Engineer: The target is an HD domain-containing protein.

Target sequence: MFTLNKAALEAFVAPDYVGKDIMHGWAHIQRLLRLARQLASDYSHDPEVLELGAYFHGNIYAREDEIRRFLTETKLPAEQIERVVQAAYESQTDARPESIEGKLLHDAHLLEGGKTFMITKSLVTGTARGQSLEATLAYIENHVLGKFQCCLPESQALYAEKEAYTRDFLSELKSQL

Starting antibody Fv, numbered sequentially along each chain: VH: DVQLQESGPGLVKPSQSLSLTCSVTGYSITYYHDWNWIRQFPGNKLEWMGYIKYDGKILYNPSLKNRVSITRDTSKNQFFLKLNSVTAEDTARYYCTRGNQRFDYWGQGTLVTVSA VL: DIVMTQSQKFMSTSVGDRVSITCKASQNILIYLAWYQQKPGQSPKLLIYSASERFTGVPDRFTGSGSGTDFTLTINNMKSEDLADYFCQQDEDTPYTFGAGTKLELK

In silico complex, binder last:
């Protein structure tokens, strides 16, 4: 039955990720999947749903019809296609996932890059958008810290450490400005 | 393109039931999202009435739980609203919508007047 | 139920103005707030979700802000086509609930 053609999958998603910065391109999806698999070690899940959900994380809103056609052509069962689509939608940081694959990908998205990446990602993104340093720091403080929550207990603990590190960083930086 | 279209009687007598159909095109009602009924009263107040999820699970606004029924026919890609024991206070424009939590597609709405 | 309050039912404005419409939740809803625009004779249209994210096709003169209990929709450089009713809606918990709306009118 199903044989995941990695070359076909990668070619299908490439337009959505190729040419993007390290925060939003191909490396981003690989980091998400790696972390989601680490988190998944203690949870019963479908590894194919997890992998496909990660690949479609960034394009589900714009390309759902194309994704469904692609998955149908790979002969993935209809029920599993629905789980992949669900996981991709639930992987967004503002989602409240109900599926285990959705929870894993959602939490991996919040935990991406460890302690330093909340700061690094915000600085790179802010600079790319022409924001001042002050505007980027205010954005982290007012729109990121304390605004999101992981679903799984281990993720919650790791995310708390990530936020604490970010708060300490911002406090130190602002005291020297 | 996802489109939703409401249909049903525009006039209903008090104590009777109102029944509405939402016909959906461009997206299967068995795909991930939720399928909602929302009504808008004279004076513009909006009220979420309930949903039927892609998997068939149902949730109703507790204020309407004893009067409201939401069902679907997946073969026709339609879902339905039934509201029992209506009064003049049920006069409103009834919308069907798609969305998990927030409502990204709306039908044009159908006016239902409850009058003797 | 979570009560959503839009304290201004009407706001008079002029083309080119910066307009701010407020919405207050009766309890902490984090970022789970959406804004809708409704023009006469039309269905509501989603403008903003998750407090600050613009829905597809929404002009960048519309911005959302806030979290917790206090939220604001801002229209920069008001245009005549922006004359409409604006509703907030919380999606933190069911039943999903709406504000009573704010109608923008010309001065």
């Amino acid at each position: 039955m199903f044989t995941l053609n990695k070359a076909a999958l990668e070619a299908f998603v490439a337009p959505d990720y190729v040419g993007k910065d390290i925060m939003h391109g191909w490396a981003h999806i690989q980091r998400l999947l790696r972390l989601a698999r680490q988190l998944a070690s203690d949870y019963s899940h479908d590894p194919e749903v997890l992998e496909l959900g990660a690949y479609f994380h960034g394009n589900i809103y714009a390309r759902e019809d194309e994704i469904r056609r692609f998955l149908t052509e790979t002969k993935l069962p209809a029920e599993q296609i629905e789980r992949v689509v669900q996981a991709a939608y639930e992987s967004q940081t503002d989602a409240r996932p109900e599926s285990i694959e959705g929870k894993l990908l959602h939490d991996a998205h919040l935990l991406e890059g460890g302690k330093t990446f909340m700061i690094t990602k915000s600085l790179v993104t802010g600079t790319a958008r022409g924001q001042s340093l002050e505007a980027t720091l205010a954005y982290i403080e007012n729109h990121v810290l304390g605004k999101f929550q992981c679903c799984l207990p281990e993720s919650q603990a790791l995310y708390a450490e990530k936020e604490a590190y970010t708060r300490d960083f911002l406090s130190e930086l602002k005291s020297q400005l | 393109d996802v489109q939703l279209q409401e249909s049903g009687p525009g006039l209903v007598k008090p104590s009777q039931s109102l029944s509405l159909t939402c016909s959906v095109t461009g997206y299967s009602i068995t795909y991930y999202h939720d399928w909602n009924w929302i009504r808008q009263f004279p004076g513009n107040k909006l009220e979420w009435m309930g949903y039927i999820k892609y998997d068939g699970k149902i949730l109703y606004n507790p204020s309407l739980k004893n009067r409201v029924s939401i069902t679907r026919d997946t073969s026709k890609n339609q879902f339905f609203l039934k509201l029992n024991s209506v009064t003049a206070e049920d006069t409103a424009r009834y919308y069907c919508t798609r969305g998990n939590q927030r409502f990204d597609y709306w039908g044009q709405g159908t006016l239902v007047t409850v009058s003797a | 139920d979570i009560v959503m309050t839009q304290s201004q039912k009407f706001m008079s404005t002029s083309v080119g103005d910066r307009v701010s419409i407020t919405c207050k939740a009766s309890q902490n809803i984090l970022i789970y707030l959406a804004w809708y625009q409704q023009k006469p004779g039309q269905s509501p249209k989603l403008l903003i979700y998750s407090a600050s994210e613009r829905f597809t096709g929404v002009p960048d003169r519309f911005t959302g802000s806030g979290s917790g209990t206090d939220f604001t929709l801002t229209i920069n450089n008001m245009k005549s086509e922006d004359l409409a009713d604006y509703f907030c809606q919380q999606d933190e918990d069911t039943p999903y609930t709406f504000g009573a709306g704010t109608k923008l009118e010309l001065k």

Analyst: All structures and binding outcomes here are computed predictions, with no measurements behind them.

Engineer: Say whether heavy-chain Y27K, Y31I and Y32F with light-chain Y49I raise binding.

Analyst: They don't; predicted binding drops sharply. In the parent sequence, heavy-chain Tyr27 hydrogen-bonds to target Glu64, and Tyr31 rests against target Arg68. Heavy-chain Tyr32 lies against target Gln86 and Tyr89 and hydrogen-bonds to Glu90, which phenylalanine's side chain cannot do. Light-chain Tyr49 only grazes target Asp94. The mutant has no reliable docking, so blame cannot be divided.

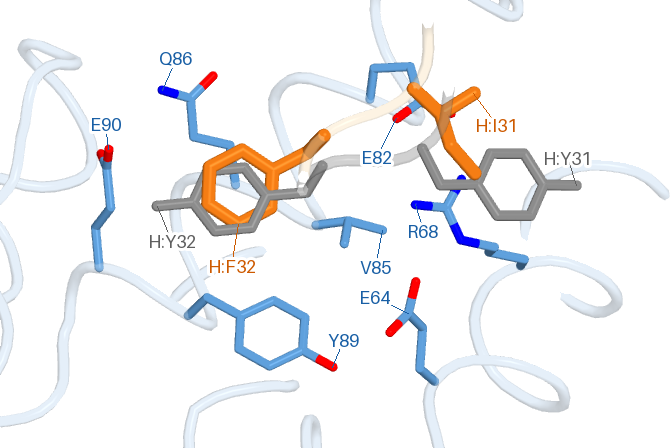
Heavy-chain Y32F and Y31I near target Arg68, Tyr89 and Glu90, with old side chains gray, new ones orange and target residues blue. Throughout, dashed lines are the polar contacts of just the one model drawn; the text counts only contacts that most of the models share.

Engineer: Predict the consequence of heavy-chain Y27F and light-chain S50R for target engagement.

Analyst: Probably much weaker engagement, with no dependable pose. Phenylalanine lacks the hydroxyl that heavy-chain Tyr27 can offer target Glu64. Light-chain Ser50 hydrogen-bonds snugly to target Asp94, where arginine may be too bulky despite its complementary charge.

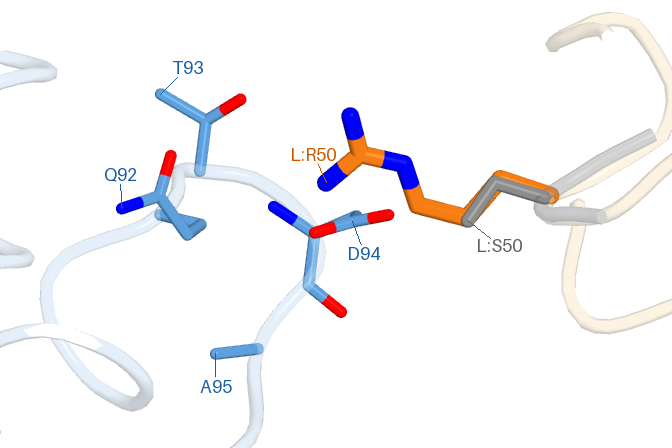
Light-chain S50R, overlaid on the parent pose, near target Thr93 and Asp94.

Engineer: Would a mutant with heavy-chain Y32I and light-chain Y32D beat the parent sequence?

Analyst: Probably not; it would fall far short, and its placement is uncertain. Isoleucine removes the ring lying against target Gln86 and Tyr89, and the bond to Glu90. Aspartate removes the light-chain ring resting on target Arg96, and might repel nearby target Asp94.

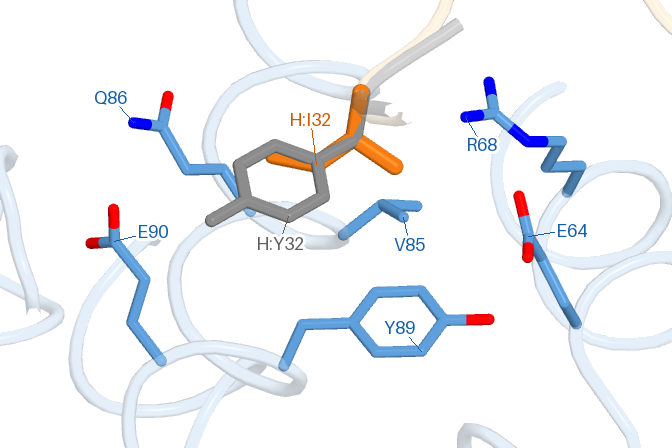
Heavy-chain Y32I near target Gln86, Tyr89 and Glu90.

Engineer: Determine whether binding rises after heavy-chain Y32I with light-chain Y32D and D93P.

Analyst: No, it is predicted to fall steeply, again without a settled pose. Light-chain Asp93 has no stable contact to lose, and a loop-stiffening proline there fails to rescue the two tyrosine replacements.

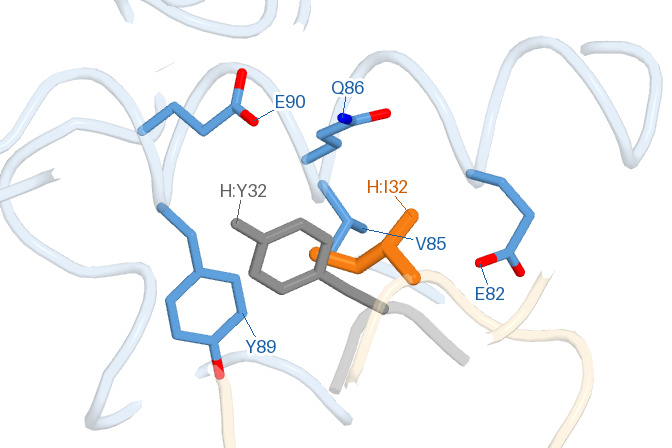
Heavy-chain Y32I beside target Val85, Gln86, Tyr89 and Glu90.

Engineer: Explain how heavy-chain Y31I, Y32W and Y54Q with light-chain Y32E change binding.

Analyst: They erode predicted binding severely, leaving no trustworthy pose. The four tyrosines they replace touch target Arg68, Gln86, Tyr89, Glu90 and Arg96, with heavy-chain Tyr54 hydrogen-bonding to Gln86. Tryptophan stays aromatic, but is larger and lacks the hydroxyl.

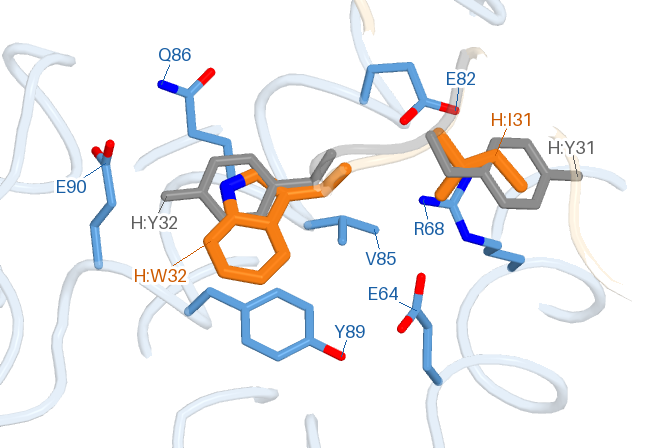
Heavy-chain Y32W and Y31I, overlaid on the parent pose, near target Arg68, Tyr89 and Glu90.

Engineer: Are heavy-chain Y31R and light-chain Y32F and D93H likely to hurt the interaction?

Analyst: Yes, they likely hurt it. Heavy-chain Arg31 lies against target Arg68 and Glu82, so repulsion between the arginines is a plausible cause. Light-chain Phe32 keeps the packing against target Arg96, and His93, like the aspartate before it, makes no lasting contact.

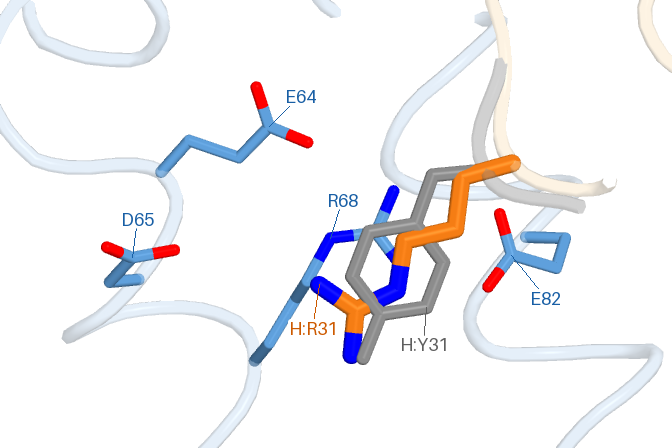
Heavy-chain Y31R near target Arg68 and Glu82.

Engineer: Say whether heavy-chain Y32L with light-chain E92S and D93W raises binding.

Analyst: It doesn't; predicted binding is far lower, and the docking is unresolved. Leucine cannot reproduce heavy-chain Tyr32's bond to target Glu90, and serine gives up light-chain Glu92's salt bridge with target Arg96. Tryptophan adds bulk where the parent sequence has no steady contact.

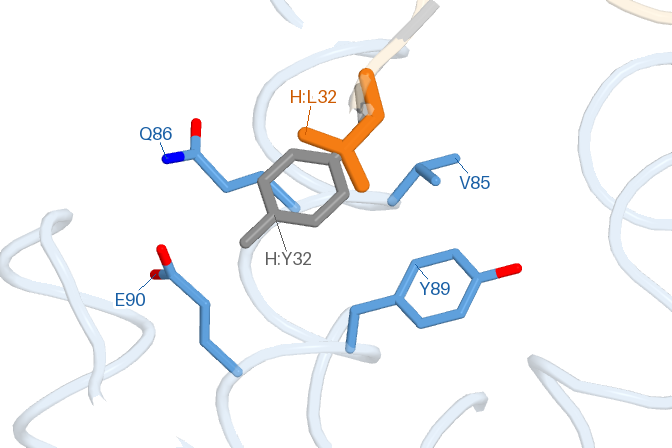
Heavy-chain Y32L near target Gln86, Tyr89 and Glu90.

Engineer: Predict what heavy-chain Y31F and Y32Q do to target engagement.

Analyst: Probably far weaker engagement, with no clear pose. Phenylalanine keeps a ring that could meet target Arg68. Glutamine can hydrogen-bond but offers no flat ring to target Tyr89, making it the likelier culprit, though neither mutation is isolated.

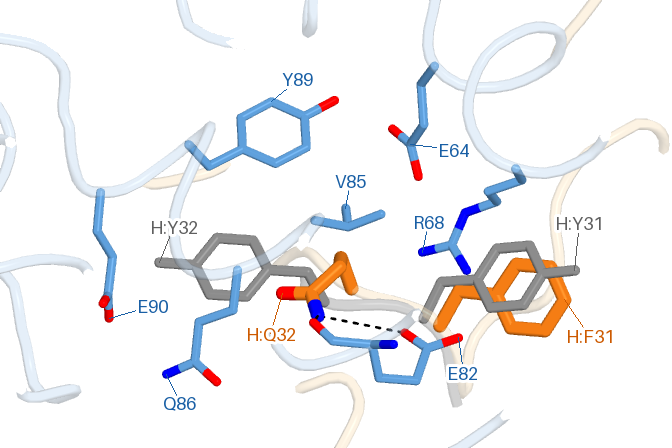
Heavy-chain Y32Q and Y31F near target Arg68, Gln86 and Tyr89.

Engineer: Would heavy-chain Y32R with light-chain Y32E outperform the parent sequence?

Analyst: Probably not; it would fall short. The antibody docks differently. Heavy-chain Arg32 still meets target Tyr89 but loses Gln86 and Glu90, while light-chain Glu32 loses the contact with target Arg96. The charges look complementary, yet neither forms a salt bridge.

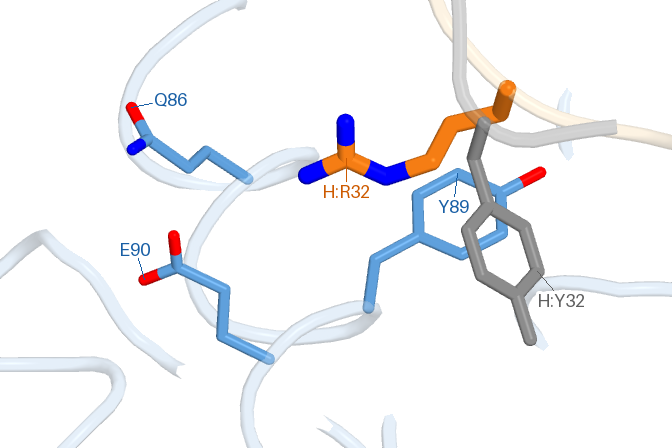
Heavy-chain Y32R, with the parent overlaid on the new pose, near target Gln86, Tyr89 and Glu90.

Engineer: Determine whether binding rises after heavy-chain Y27F, Y31F and K53Y.

Analyst: No, it falls heavily in the prediction, and no pose is convincing. The rings facing target Glu64 and Arg68 remain, but the hydroxyls go, as does heavy-chain Lys53's salt bridge with target Glu98. Those polar groups may help fix the orientation.

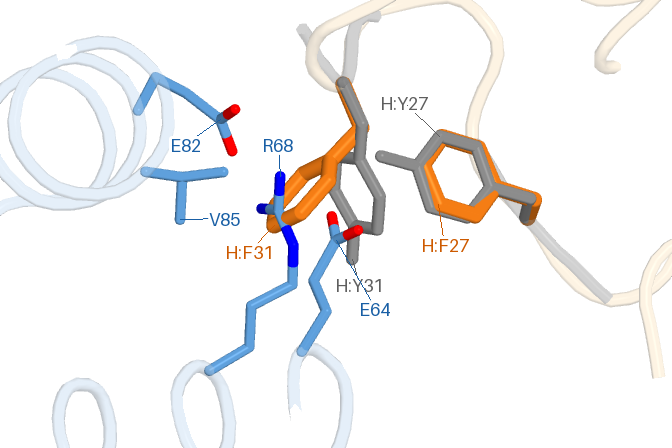
Heavy-chain Y27F and Y31F, overlaid on the parent pose, near target Glu64 and Arg68.

Engineer: Explain how heavy-chain Y32D with light-chain Y49L and D91Y changes binding.

Analyst: It greatly erodes modelled binding, and the pose becomes unreliable. Light-chain Tyr49 and Asp91 only brush target Asp94 and Arg96, respectively. The heavy-chain mutation is more suspect, since it removes a well-packed ring and puts negative charge near target Glu90.

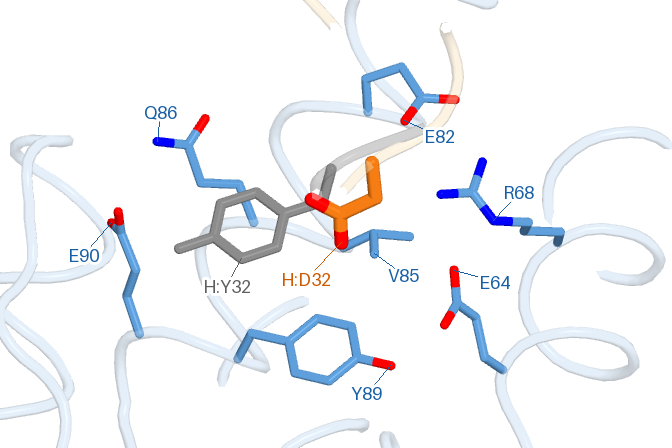
Heavy-chain Y32D, overlaid on the parent pose, near target Tyr89 and Glu90.

Engineer: Are heavy-chain Q101G and light-chain Y32R and E53K likely to hurt the interaction?

Analyst: No, they are predicted to help, and this mutant becomes the parent sequence. Light-chain Arg32 still lies against target Arg96, despite the like charge, and adds hydrogen bonds to the backbone of target Asp94 and Ala95. Light-chain Lys53 forms a salt bridge with Asp94, where glutamate had no stable contact. Heavy-chain Gly101 gives up only a glancing touch on Arg96.

Elsewhere, heavy-chain Tyr27 gains a bond to target Arg68, and Tyr31 and Tyr32 reach target Glu82. Donors and positive charge around Asp94 plausibly explain the gain, though the mutations share the credit.

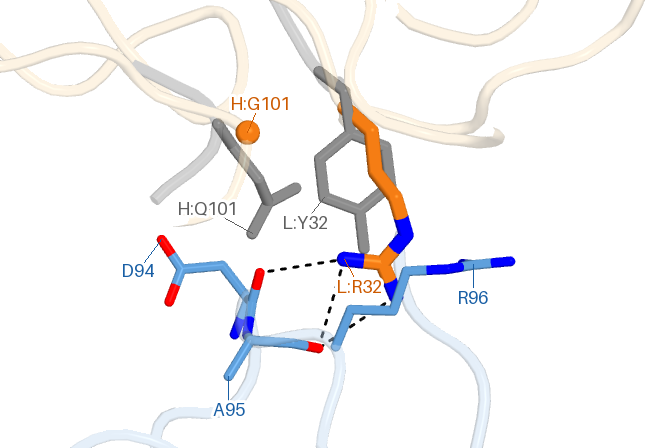
Light-chain Y32R and heavy-chain Q101G near target Asp94, Ala95 and Arg96.

Engineer: Say whether heavy-chain Y31S, R102K and D104L with light-chain D91Y raise binding.

Analyst: They do in the prediction, and all four carry forward. Heavy-chain Ser31 trades packing against target Arg68 and Glu82 for a hydrogen bond to Glu82. Heavy-chain Lys102 keeps arginine's salt bridge to target Asp94, loses its backbone bond there, and both packs against and hydrogen-bonds to target Tyr61. Heavy-chain Leu104 also meets Tyr61, where aspartate made no steady contact.

Light-chain Tyr91 packs against Asp94 and hydrogen-bonds to it, although light-chain Ser50 loses its own bond there. Removing two acids near this acidic surface may also help. D91Y's earlier failure may therefore reflect its companion mutations.

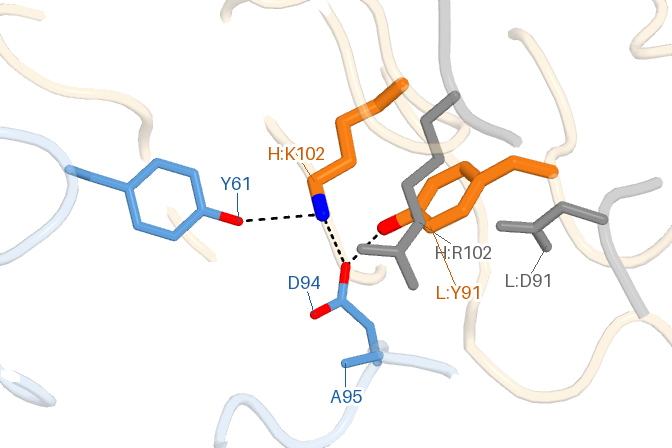
Heavy-chain R102K and light-chain D91Y near target Tyr61 and Asp94.

Engineer: Predict the consequence of heavy-chain H33W, R98G and L104D for engagement.

Analyst: Probably much weaker engagement. Trp33 lies against target Tyr89 as histidine did, but Gly98 forfeits arginine's salt bridge with target Glu64, and Asp104 hardly reaches target Tyr61. Heavy-chain Lys102 also loses its salt bridge with target Asp94. The damage appears to centre on CDR-H3.

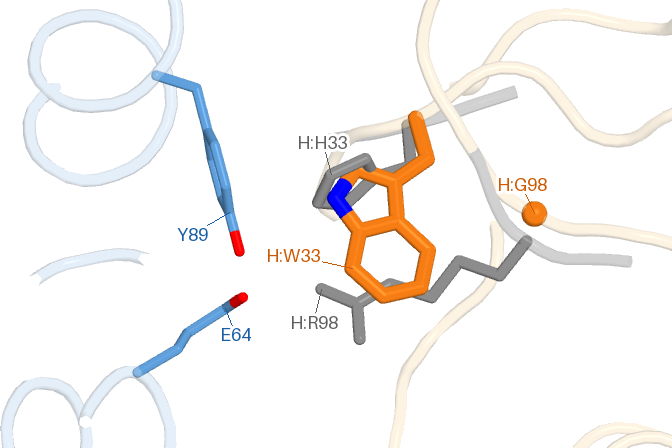
Heavy-chain H33W and R98G near target Tyr89 and Glu64.

Engineer: Would heavy-chain H33L with light-chain S50T beat the parent sequence?

Analyst: Most likely, yes, so both are kept. Heavy-chain Leu33 preserves the packing against target Tyr89, suggesting that this contact needs no ring. Light-chain Thr50 regains the hydrogen bond to target Asp94, perhaps because its methyl group steadies the hydroxyl. Heavy-chain Tyr27 shifts its hydrogen bonds from target Glu64 and Arg68 to Asp65. Either mutation could account for the gain.

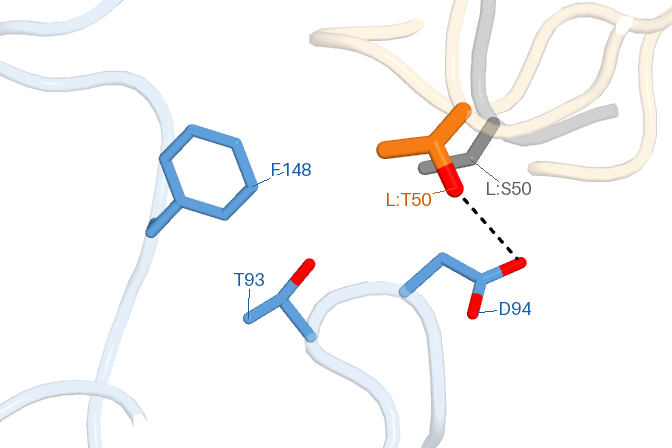
Light-chain S50T near target Thr93, Asp94 and Phe148.

Engineer: Determine whether binding rises after heavy-chain R98Q and K102N with light-chain F55I.

Analyst: No, it is predicted to fall sharply, and the antibody docks differently. The neutral heavy-chain amides lose the salt bridges to target Glu64 and Asp94, and Asn102 leaves target Tyr61, merely grazing Pro77. Light-chain residue 55 moves from Tyr61 to target Glu79. The two positive charges probably help anchor the parent pose.

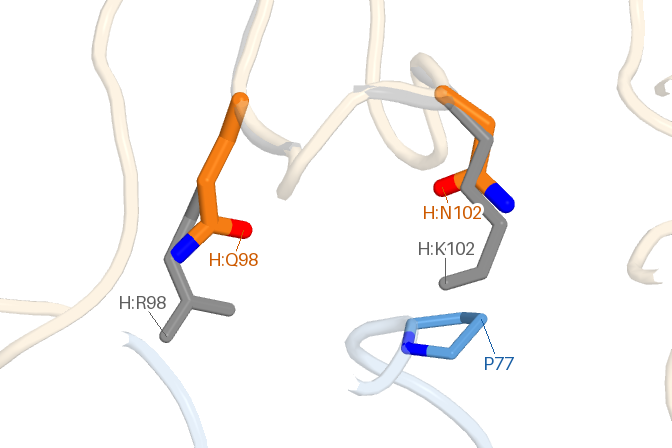
Heavy-chain K102N and R98Q, with the parent overlaid on the new pose, near target Pro77.

Engineer: Which design is best overall?

Analyst: The one carrying heavy-chain Y31S, H33L, Q101G, R102K and D104L with light-chain Y32R, S50T, E53K and D91Y. Its interface is confidently modelled, and its predicted binding is far better than the starting design's.

Final sequence: VH: DVQLQESGPGLVKPSQSLSLTCSVTGYSITSYLDWNWIRQFPGNKLEWMGYIKYDGKILYNPSLKNRVSITRDTSKNQFFLKLNSVTAEDTARYYCTRGNGKFLYWGQGTLVTVSA VL: DIVMTQSQKFMSTSVGDRVSITCKASQNILIRLAWYQQKPGQSPKLLIYTASKRFTGVPDRFTGSGSGTDFTLTINNMKSEDLADYFCQQYEDTPYTFGAGTKLELK

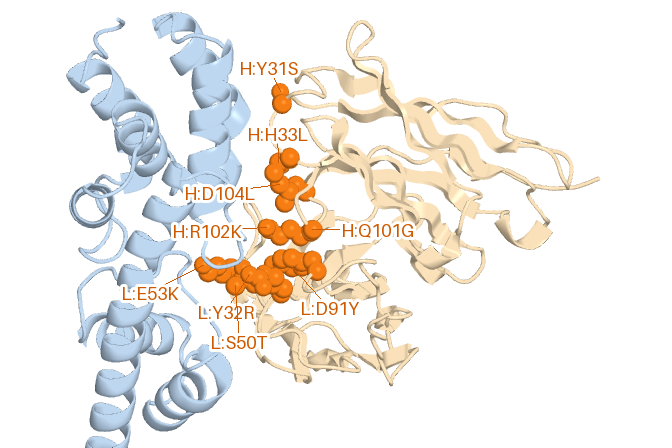
The final complex, with the target pale blue, the antibody pale orange and mutated side chains as orange spheres.

Engineer: What does this target want from a binder?

Analyst: The predictions favor surrounding target Asp94 with positive charge and hydrogen-bond donors: heavy-chain Lys102 and light-chain Arg32, Thr50 and Tyr91, with light-chain Lys53 ending up bonded to neighbouring Thr93. Target Tyr61 takes packing from heavy-chain Lys102 and light-chain Tyr49 and Phe55.

They favor heavy-chain Tyr32 against target Gln86, Tyr89 and Glu90, with a nonpolar Leu33 beside it, and heavy-chain Tyr27 and Arg98 at target Glu64 and Asp65. Light-chain Glu92 supplies an acid for target Arg96, and framework Ser67 a small polar group for target His143 and Lys147.

They disfavor replacing heavy-chain Tyr27 or Tyr32, removing the positive charges at heavy-chain 98 and 102, arginine at heavy-chain 31 or light-chain 50, and acids at light-chain 32. Every mutant carries several mutations, so each single-position preference remains an inference.